Editing a nanobody against a Polaromonas DUF4156 protein

The surface covered by this nanobody lies on a DUF4156 domain-containing protein from Polaromonas. It combines strands with neighboring loops, and mixes charged side chains with prolines and small nonpolar residues. All structures and binding outcomes here were predicted by computation, and none came from an assay.

Target sequence: MAGLAALLSACVAPGSQLESPPQTVQLDGHAYRVEQITASTWSAQAPRHLPDGPQKKANLVRAIEKASSCKVTDSSYGAGGVALNAQVDCGSRLKN

Starting nanobody (VHH) sequence: QVQLQESGGGLEQAGDSLRLSCAASGLTVSDYDMGWFRQAPGKEREFVAYIDWSGGITYYTNSVKGRFTISRDNAKNTVYLQMNSLKPEDTAVYYCARYLIGGDYSDESNVRYWGQGTQVTVSS

Here is the predicted structure of the unmutated complex.
Amino acid sequence: MAGLAALLSACVAPGSQLESPPQTVQLDGHAYRVEQITASTWSAQAPRHLPDGPQKKANLVRAIEKASSCKVTDSSYGAGGVALNAQVDCGSRLKN
Amino acid sequence: QVQLQESGGGLEQAGDSLRLSCAASGLTVSDYDMGWFRQAPGKEREFVAYIDWSGGITYYTNSVKGRFTISRDNAKNTVYLQMNSLKPEDTAVYYCARYLIGGDYSDESNVRYWGQGTQVTVSS
């Protein structure tokens, strides 16, 4: 229990860690932005100019799956269909 | 850890100007949509101003349009709220916010990180 170890713990500045920037996934010539929220929860945003439709919605799912390397298992679209929030399943990733 | 630290609040007279700053650490402000909310005594926290991650899109609540301006300085990793023509109704604690990507800018459930708040008091 050296005072140096206690100082090291006290000197750690949790707010100094840089959060990873959003990822960009190119799909159908458009850049989708993707952010991990928790270990299993992700968000994606389509370009604002894209019209609503099944292709944009499918690409939001594909953007999350490509960025996370996991399968989307549950999702909900934000207002206007611009964003998607999703749960992913990465399998037994830690135990094997 | 992400931290948003507001500063610049104080006591002002009606008609005065004040600039709030929100210094970020643990994130790069130009990667995210950012905003300001405020909470007056006894009231719900309400949306004030929004700036998107590109810096090209801004929105304001109706009561502050033409008087308040949101901006940012990417080199200082800081978001600003310039408040001109202050009114007693602007008295509140002002909070800096980092939004989840996407989502409705006026909905505080889309805010992932909040600052601690800075008090602005405007007397008549």

Residues are numbered sequentially along each chain, without an antibody numbering scheme. The target's strands contribute R33 to Q36, S43 to Q45 and A83, and its loops contribute Q17 to P22, I37 and R48. Every edit was made in the binder, on the best design so far. The starting design had no reliably predicted placement on the target.

The first step, R112N in CDR3, was disfavored by the calculation. It exchanged a long, positive side chain for a short, neutral amide. Neither version could be placed with confidence, so there were no contacts to explain the decline, and the edit was dropped.

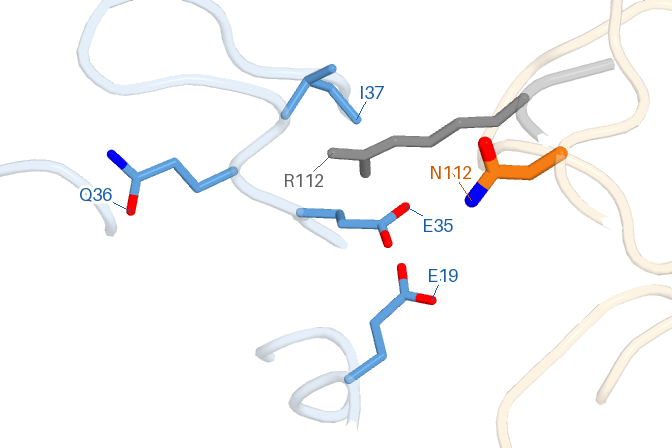
R112N near target E19, E35, Q36 and I37, with the old side chain in gray, the new one in orange and target residues in blue. The close-ups each come from a single predicted structure, whose polar contacts are dashed; some don't hold up in repeat predictions, and the text doesn't count them.

The next step combined Y32N in CDR1, I57T in CDR2 and G102L in CDR3, and was computed to be unfavorable. Two hydrophobic side chains became smaller and polar, while a flexible glycine gained bulk. The binder still lacked a dependable pose, leaving the cause unknown, and the starting sequence was kept.

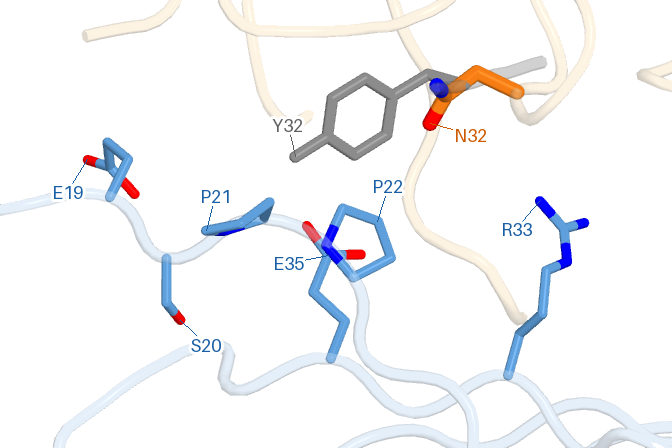
Y32N beside target E19, P21, P22, R33 and E35.

The calculation also disfavored G26P, Y50S and R112H, one edit in each CDR. These restricted the CDR1 backbone, removed an aromatic ring from CDR2 and again replaced the CDR3 arginine. With no trustworthy interface before or after, their effects could not be separated. None was retained.

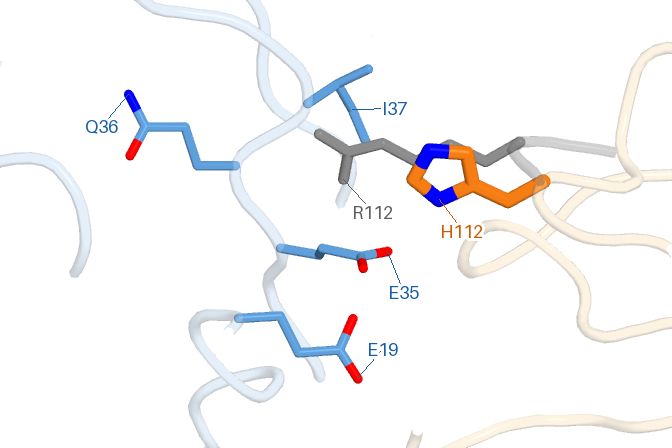
R112H with target E19, E35, Q36 and I37.

G26H, D31Y and Y32W, all in CDR1, were together computed to be favorable. A confident pose appeared. The binder's H26 lay against target S16, and its backbone hydrogen-bonded to that of target E19. Its Y31 and W32 both rested on target P21 and P22, with Y31 also making a backbone hydrogen bond to target R33 and W32 reaching target E35. Aromatic faces stack well on proline rings, which may explain the gain, although no edit was tested alone. This became the best design so far.

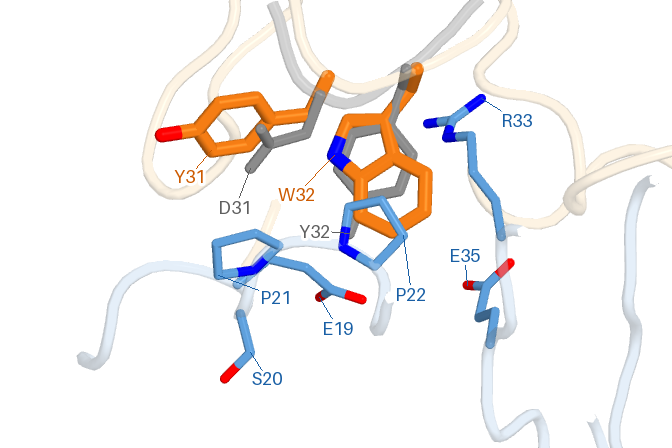
Y32W and D31Y beside target E19, P21, P22, R33 and E35.

Y31K in CDR1, with Y50R and I57F in CDR2, was strongly disfavored by the calculation. The pose became uncertain. Binder Y31 had covered the target's prolines, while binder Y50 had hydrogen-bonded to target R48 and binder I57 had packed against it. Losing the ring or putting a positive charge near R48 could each have hurt. The set was discarded.

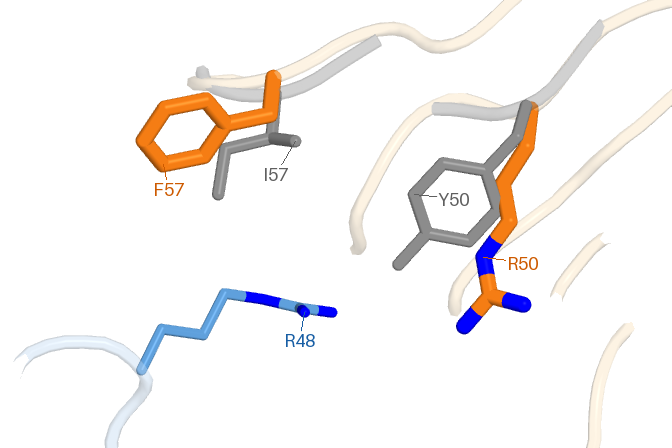
I57F and Y50R near target R48, with the variant laid onto the earlier design's pose.

D33F in CDR1, I57F in CDR2 and R98L in CDR3 were computed to be highly unfavorable. Binder D33 had formed a salt bridge with target R48, beside the packing from binder I57, and binder R98 had paired with target E19 and E35. The variant had no reliable pose. Hydrophobic replacements cannot balance those charges, which is a plausible cause, and the edits were not kept.

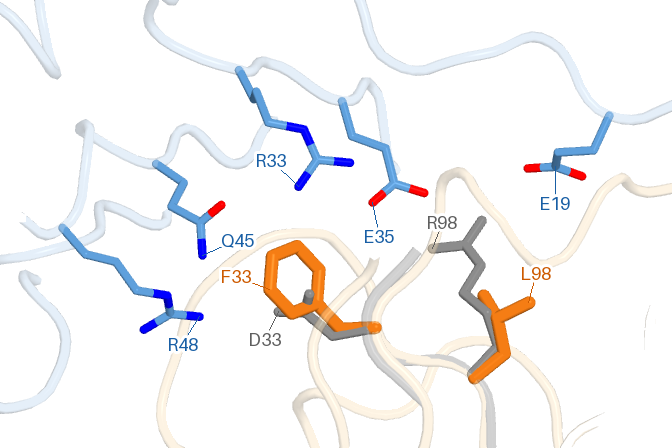
D33F and R98L with target E19, R33, E35, Q45 and R48, the variant laid onto the earlier design's pose.

The calculation heavily disfavored Y31F in CDR1 combined with L100I and I101P in CDR3. Binder Y31 had lain on the prolines and binder L100 on target I37. Binder I101 had nestled among target P22, R33, E35, A44 and Q45, with a backbone hydrogen bond to E35. No confident placement survived. Proline lacks a backbone NH and fits poorly along a strand, making I101P a suspect, though the milder edits may have contributed. All were dropped.

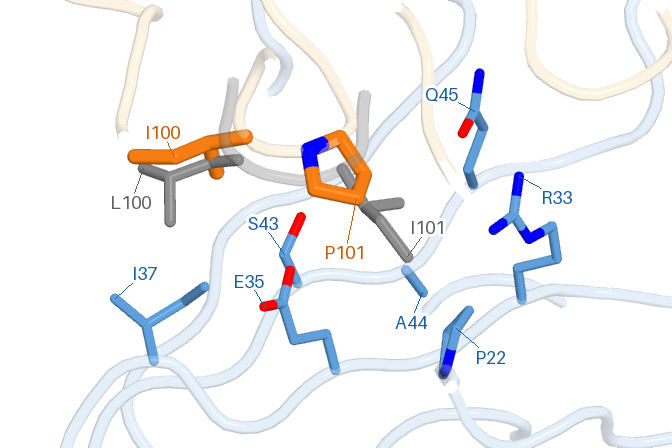
I101P and L100I among target P22, R33, E35, I37 and S43 to Q45.

A step with L27Y and W32Y in CDR1 and N110S in CDR3 was computed to be very unfavorable. Binder L27 had packed against target E19, and binder W32 against target P21, P22 and E35, whereas binder N110 had no consistent partner. The model could no longer settle on a pose. A smaller ring at 32 may have covered the prolines less well, or the larger residue at 27 may have crowded the loop. The best design so far was unchanged.

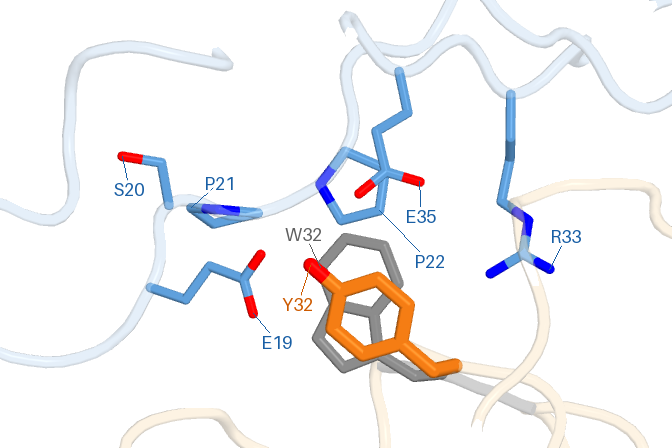
W32Y next to target E19, P21, P22, R33 and E35.

I101L, alone in CDR3, was favored by the calculation. Leucine kept the packing on target R33, E35, A44 and Q45, gave up P22, and added V34 and S43. Its backbone hydrogen bond moved from target E35 to S43, and binder D104 came to rest on target A79. Shifting the side chain's branch point apparently let the loop sit better against the strands. The edit was carried forward.

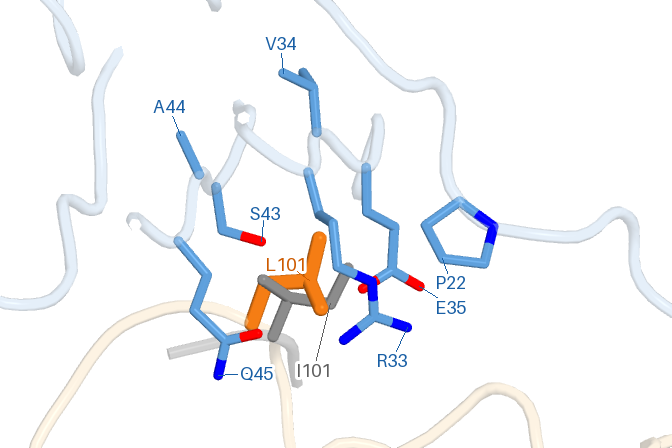
I101L among target P22, R33 to E35 and S43 to Q45.

W53F, G56D and I57R, all in CDR2, were computed to be roughly neutral. Phenylalanine packed on target R33 as tryptophan had, and binder position 56 made no lasting contact in either form. The new R57 still lay against target R48, but brought a like charge close to it. That repulsion was either mild or offset by the other edits. The set was not adopted.

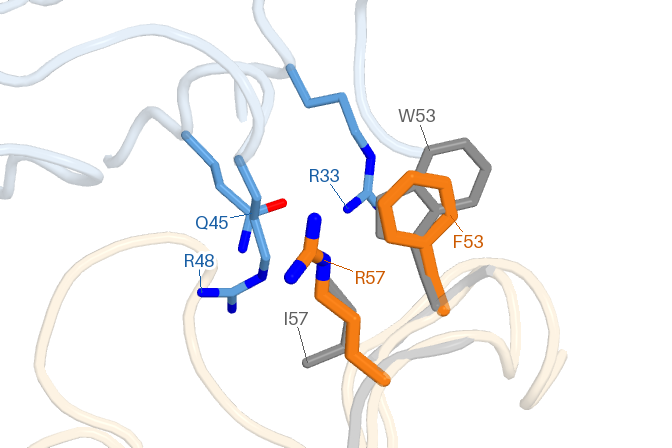
W53F and I57R with target R33, Q45 and R48.

G103N in CDR3 was neither favored nor disfavored by the calculation. The glycine had only grazed target G78, A83 and N85, while asparagine hydrogen-bonded to target R48 and packed on V82. The new contacts brought no net benefit, perhaps because the amide had to shed water to make them. Glycine stayed.

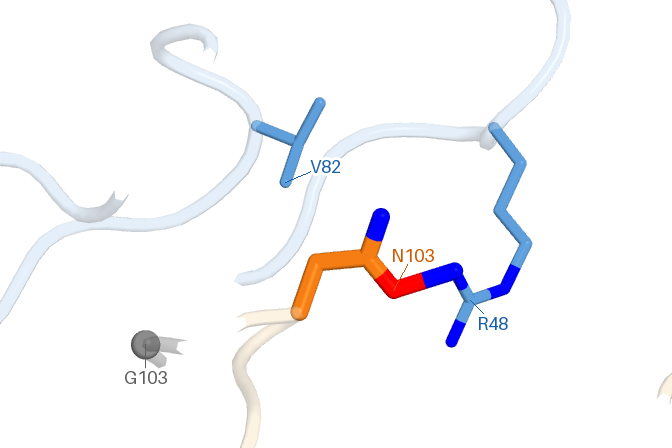
G103N near target R48 and V82, with the old binder laid onto the new pose.

W53F and G56D in CDR2, this time with L100V in CDR3, made little difference to the calculation. Binder F53 still met target R33, binder D56 found no steady partner, and valine preserved the packing on target I37. Elsewhere, binder L101 lost touch with target Q45, and binder D104 with target A79. The smaller hydrophobic residues seemed to be tolerated, but the variant was set aside.

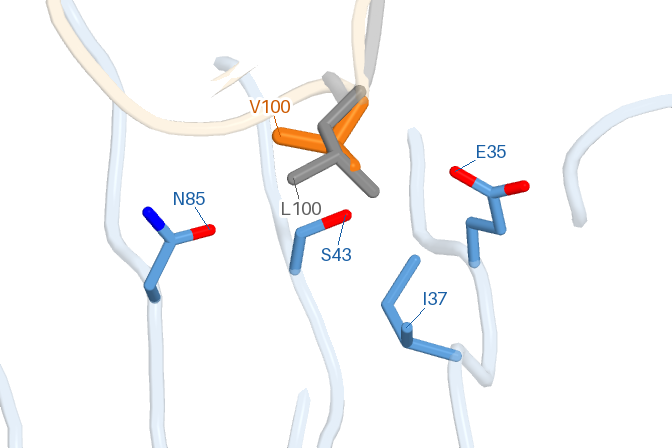
L100V beside target E35, I37, S43 and N85.

Y50L in CDR2 with L101Q and D104N in CDR3 was computed to be sharply unfavorable. The binder lost its defined pose. Leucine could not replace the hydrogen bond from binder Y50 to target R48, and glutamine put a polar amide where binder L101 had packed across the strands. Either might account for the loss, as might removing the charge from binder D104, which had touched target A79. None was kept.

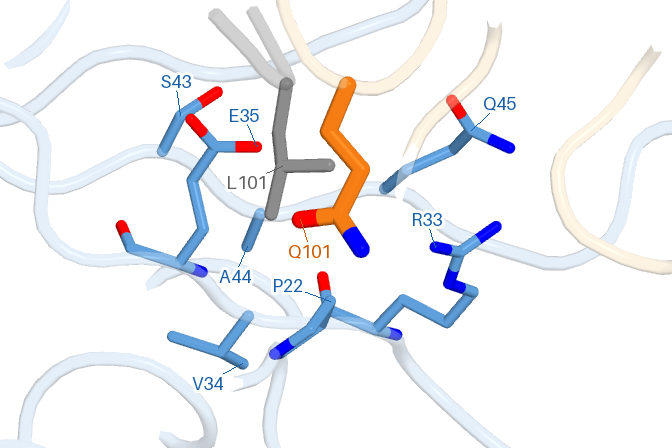
L101Q among target P22, R33 to E35 and S43 to Q45.

The calculation favored W53F in CDR2 together with L100V and L101V in CDR3. Binder F53 and V100 maintained the contacts with target R33 and I37. Binder V101 packed on target P22, R33, E35, A44 and Q45, and made backbone hydrogen bonds to both E35 and S43. Binder R112 gained a hydrogen bond to the backbone of target Q36, while binder D33 lost one to target Q45 and binder D104 left target A79. The first two edits had been neutral alongside G56D, which points to L101V without isolating it. Compact valine may have let the backbone approach the strands more closely. This became the best design so far.

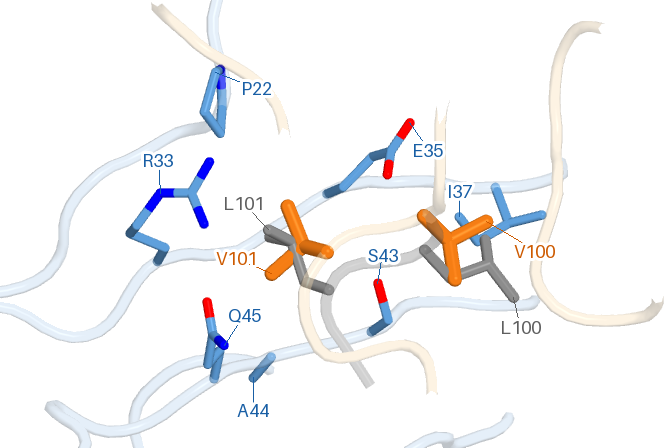
L101V and L100V with target P22, R33, E35, I37 and S43 to Q45.

V100S in CDR3 was computed to be unfavorable. Valine had packed on target I37, whereas serine only brushed it and target E35 and S43. Since leucine and valine had both served here, the position probably needed enough nonpolar surface to meet the isoleucine. Valine was retained.

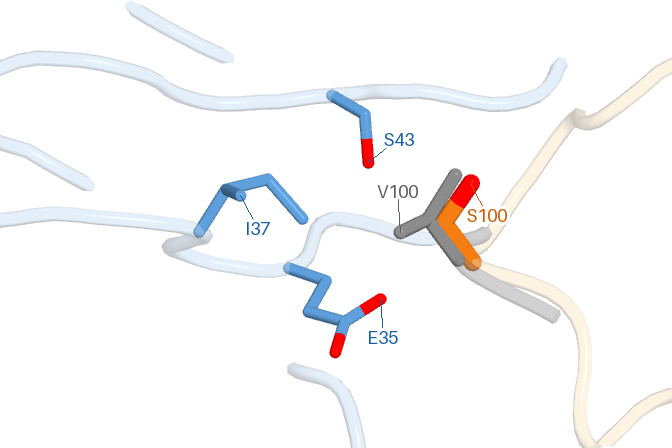
V100S near target E35, I37 and S43.

R98Y in CDR3 was strongly disfavored by the calculation. Tyrosine packed on target E19 but could not reproduce the arginine's salt bridges to E19 and E35. Binder Y113 also lost its hold on target E19, and binder R112 its hydrogen bond to the target Q36 backbone. New contacts, from binder W32 to target E19, D33 to target R48 and the G102 backbone to target Q45, did not compensate. The acidic pair appeared to need a positive partner here, and arginine stayed.

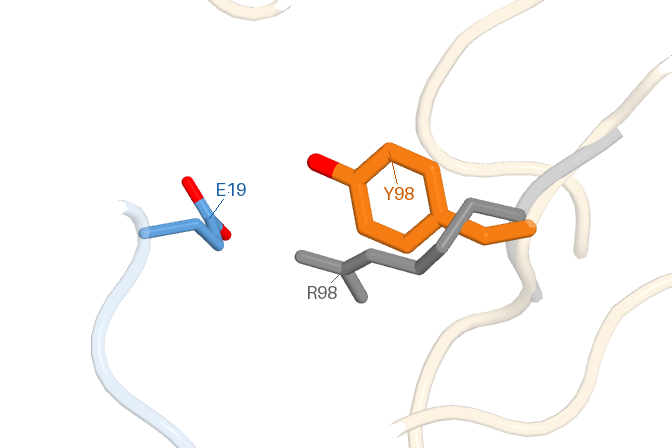
R98Y beside target E19, with the old binder laid onto the new pose.

D33N in CDR1, Y50F in CDR2 and G102Y in CDR3 were computed to be very unfavorable. Binder D33 had been only loosely in touch with target R33, Q45 and R48, and binder G102 with target Q45 and A83. Binder Y50 had hydrogen-bonded to target R48. The variant could not be placed reliably, possibly because it lost a charge and a hydroxyl near R48, or because tyrosine overfilled the glycine's space. It was discarded.

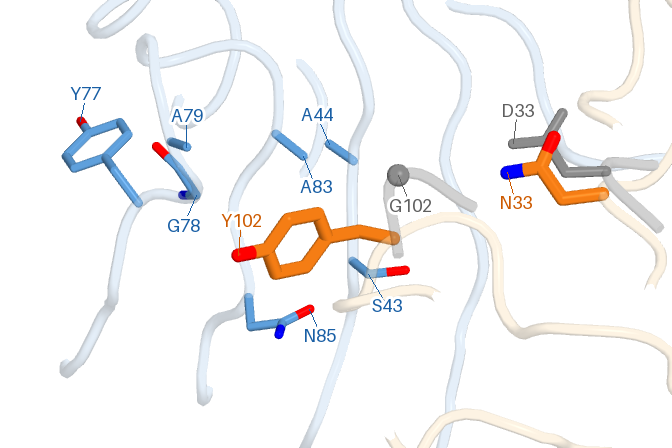
G102Y and D33N with target S43, A44, Y77 to A79, A83 and N85.

The best design overall carried G26H, D31Y, Y32W, W53F, L100V and I101V, the last reached by way of leucine. The calculation favored it by a wide margin over the start, and its predicted interface was confident.

Final nanobody sequence: QVQLQESGGGLEQAGDSLRLSCAASHLTVSYWDMGWFRQAPGKEREFVAYIDFSGGITYYTNSVKGRFTISRDNAKNTVYLQMNSLKPEDTAVYYCARYVVGGDYSDESNVRYWGQGTQVTVSS

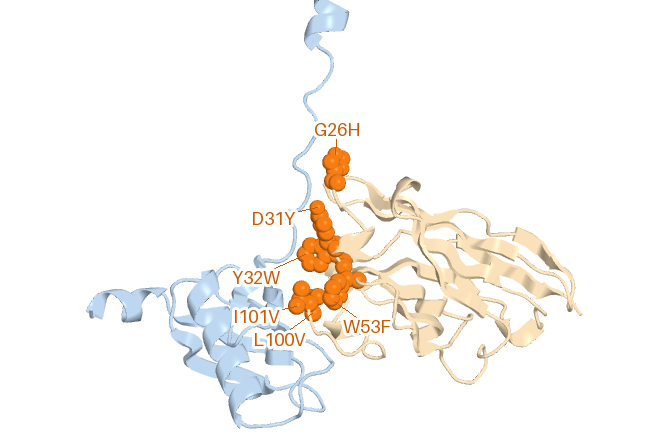
The whole final complex, with the target in pale blue, the binder in pale orange and side chains that differ from the start as orange spheres.

On this target, the predictions favor positive charge facing the acidic E19 and E35, supplied by binder R98 and R112. The latter also reaches the backbone of target Q36 and I37, while binder V2, H26, L27 and Y113 gather around target E19. The target's P21 and P22 appear to suit broad aromatic rings, as at binder Y31 and W32. For the strands, the predictions favor a compact aliphatic residue at binder 101, with its backbone free to bond to target E35 and S43, and a nonpolar neighbor at 100 against target I37. In CDR2, either phenylalanine or tryptophan at 53 can cover target R33, while Y50 offers target R48 a hydroxyl and I57 packs against it.

The clearest changes to avoid, each disfavored on its own, are tyrosine at binder 98, asparagine at 112 and serine at 100. Proline or glutamine at 101, smaller residues at 32, bulk at 102 and replacements for Y31, D33 or Y50 were disfavored only in combinations, so those cautions are less certain.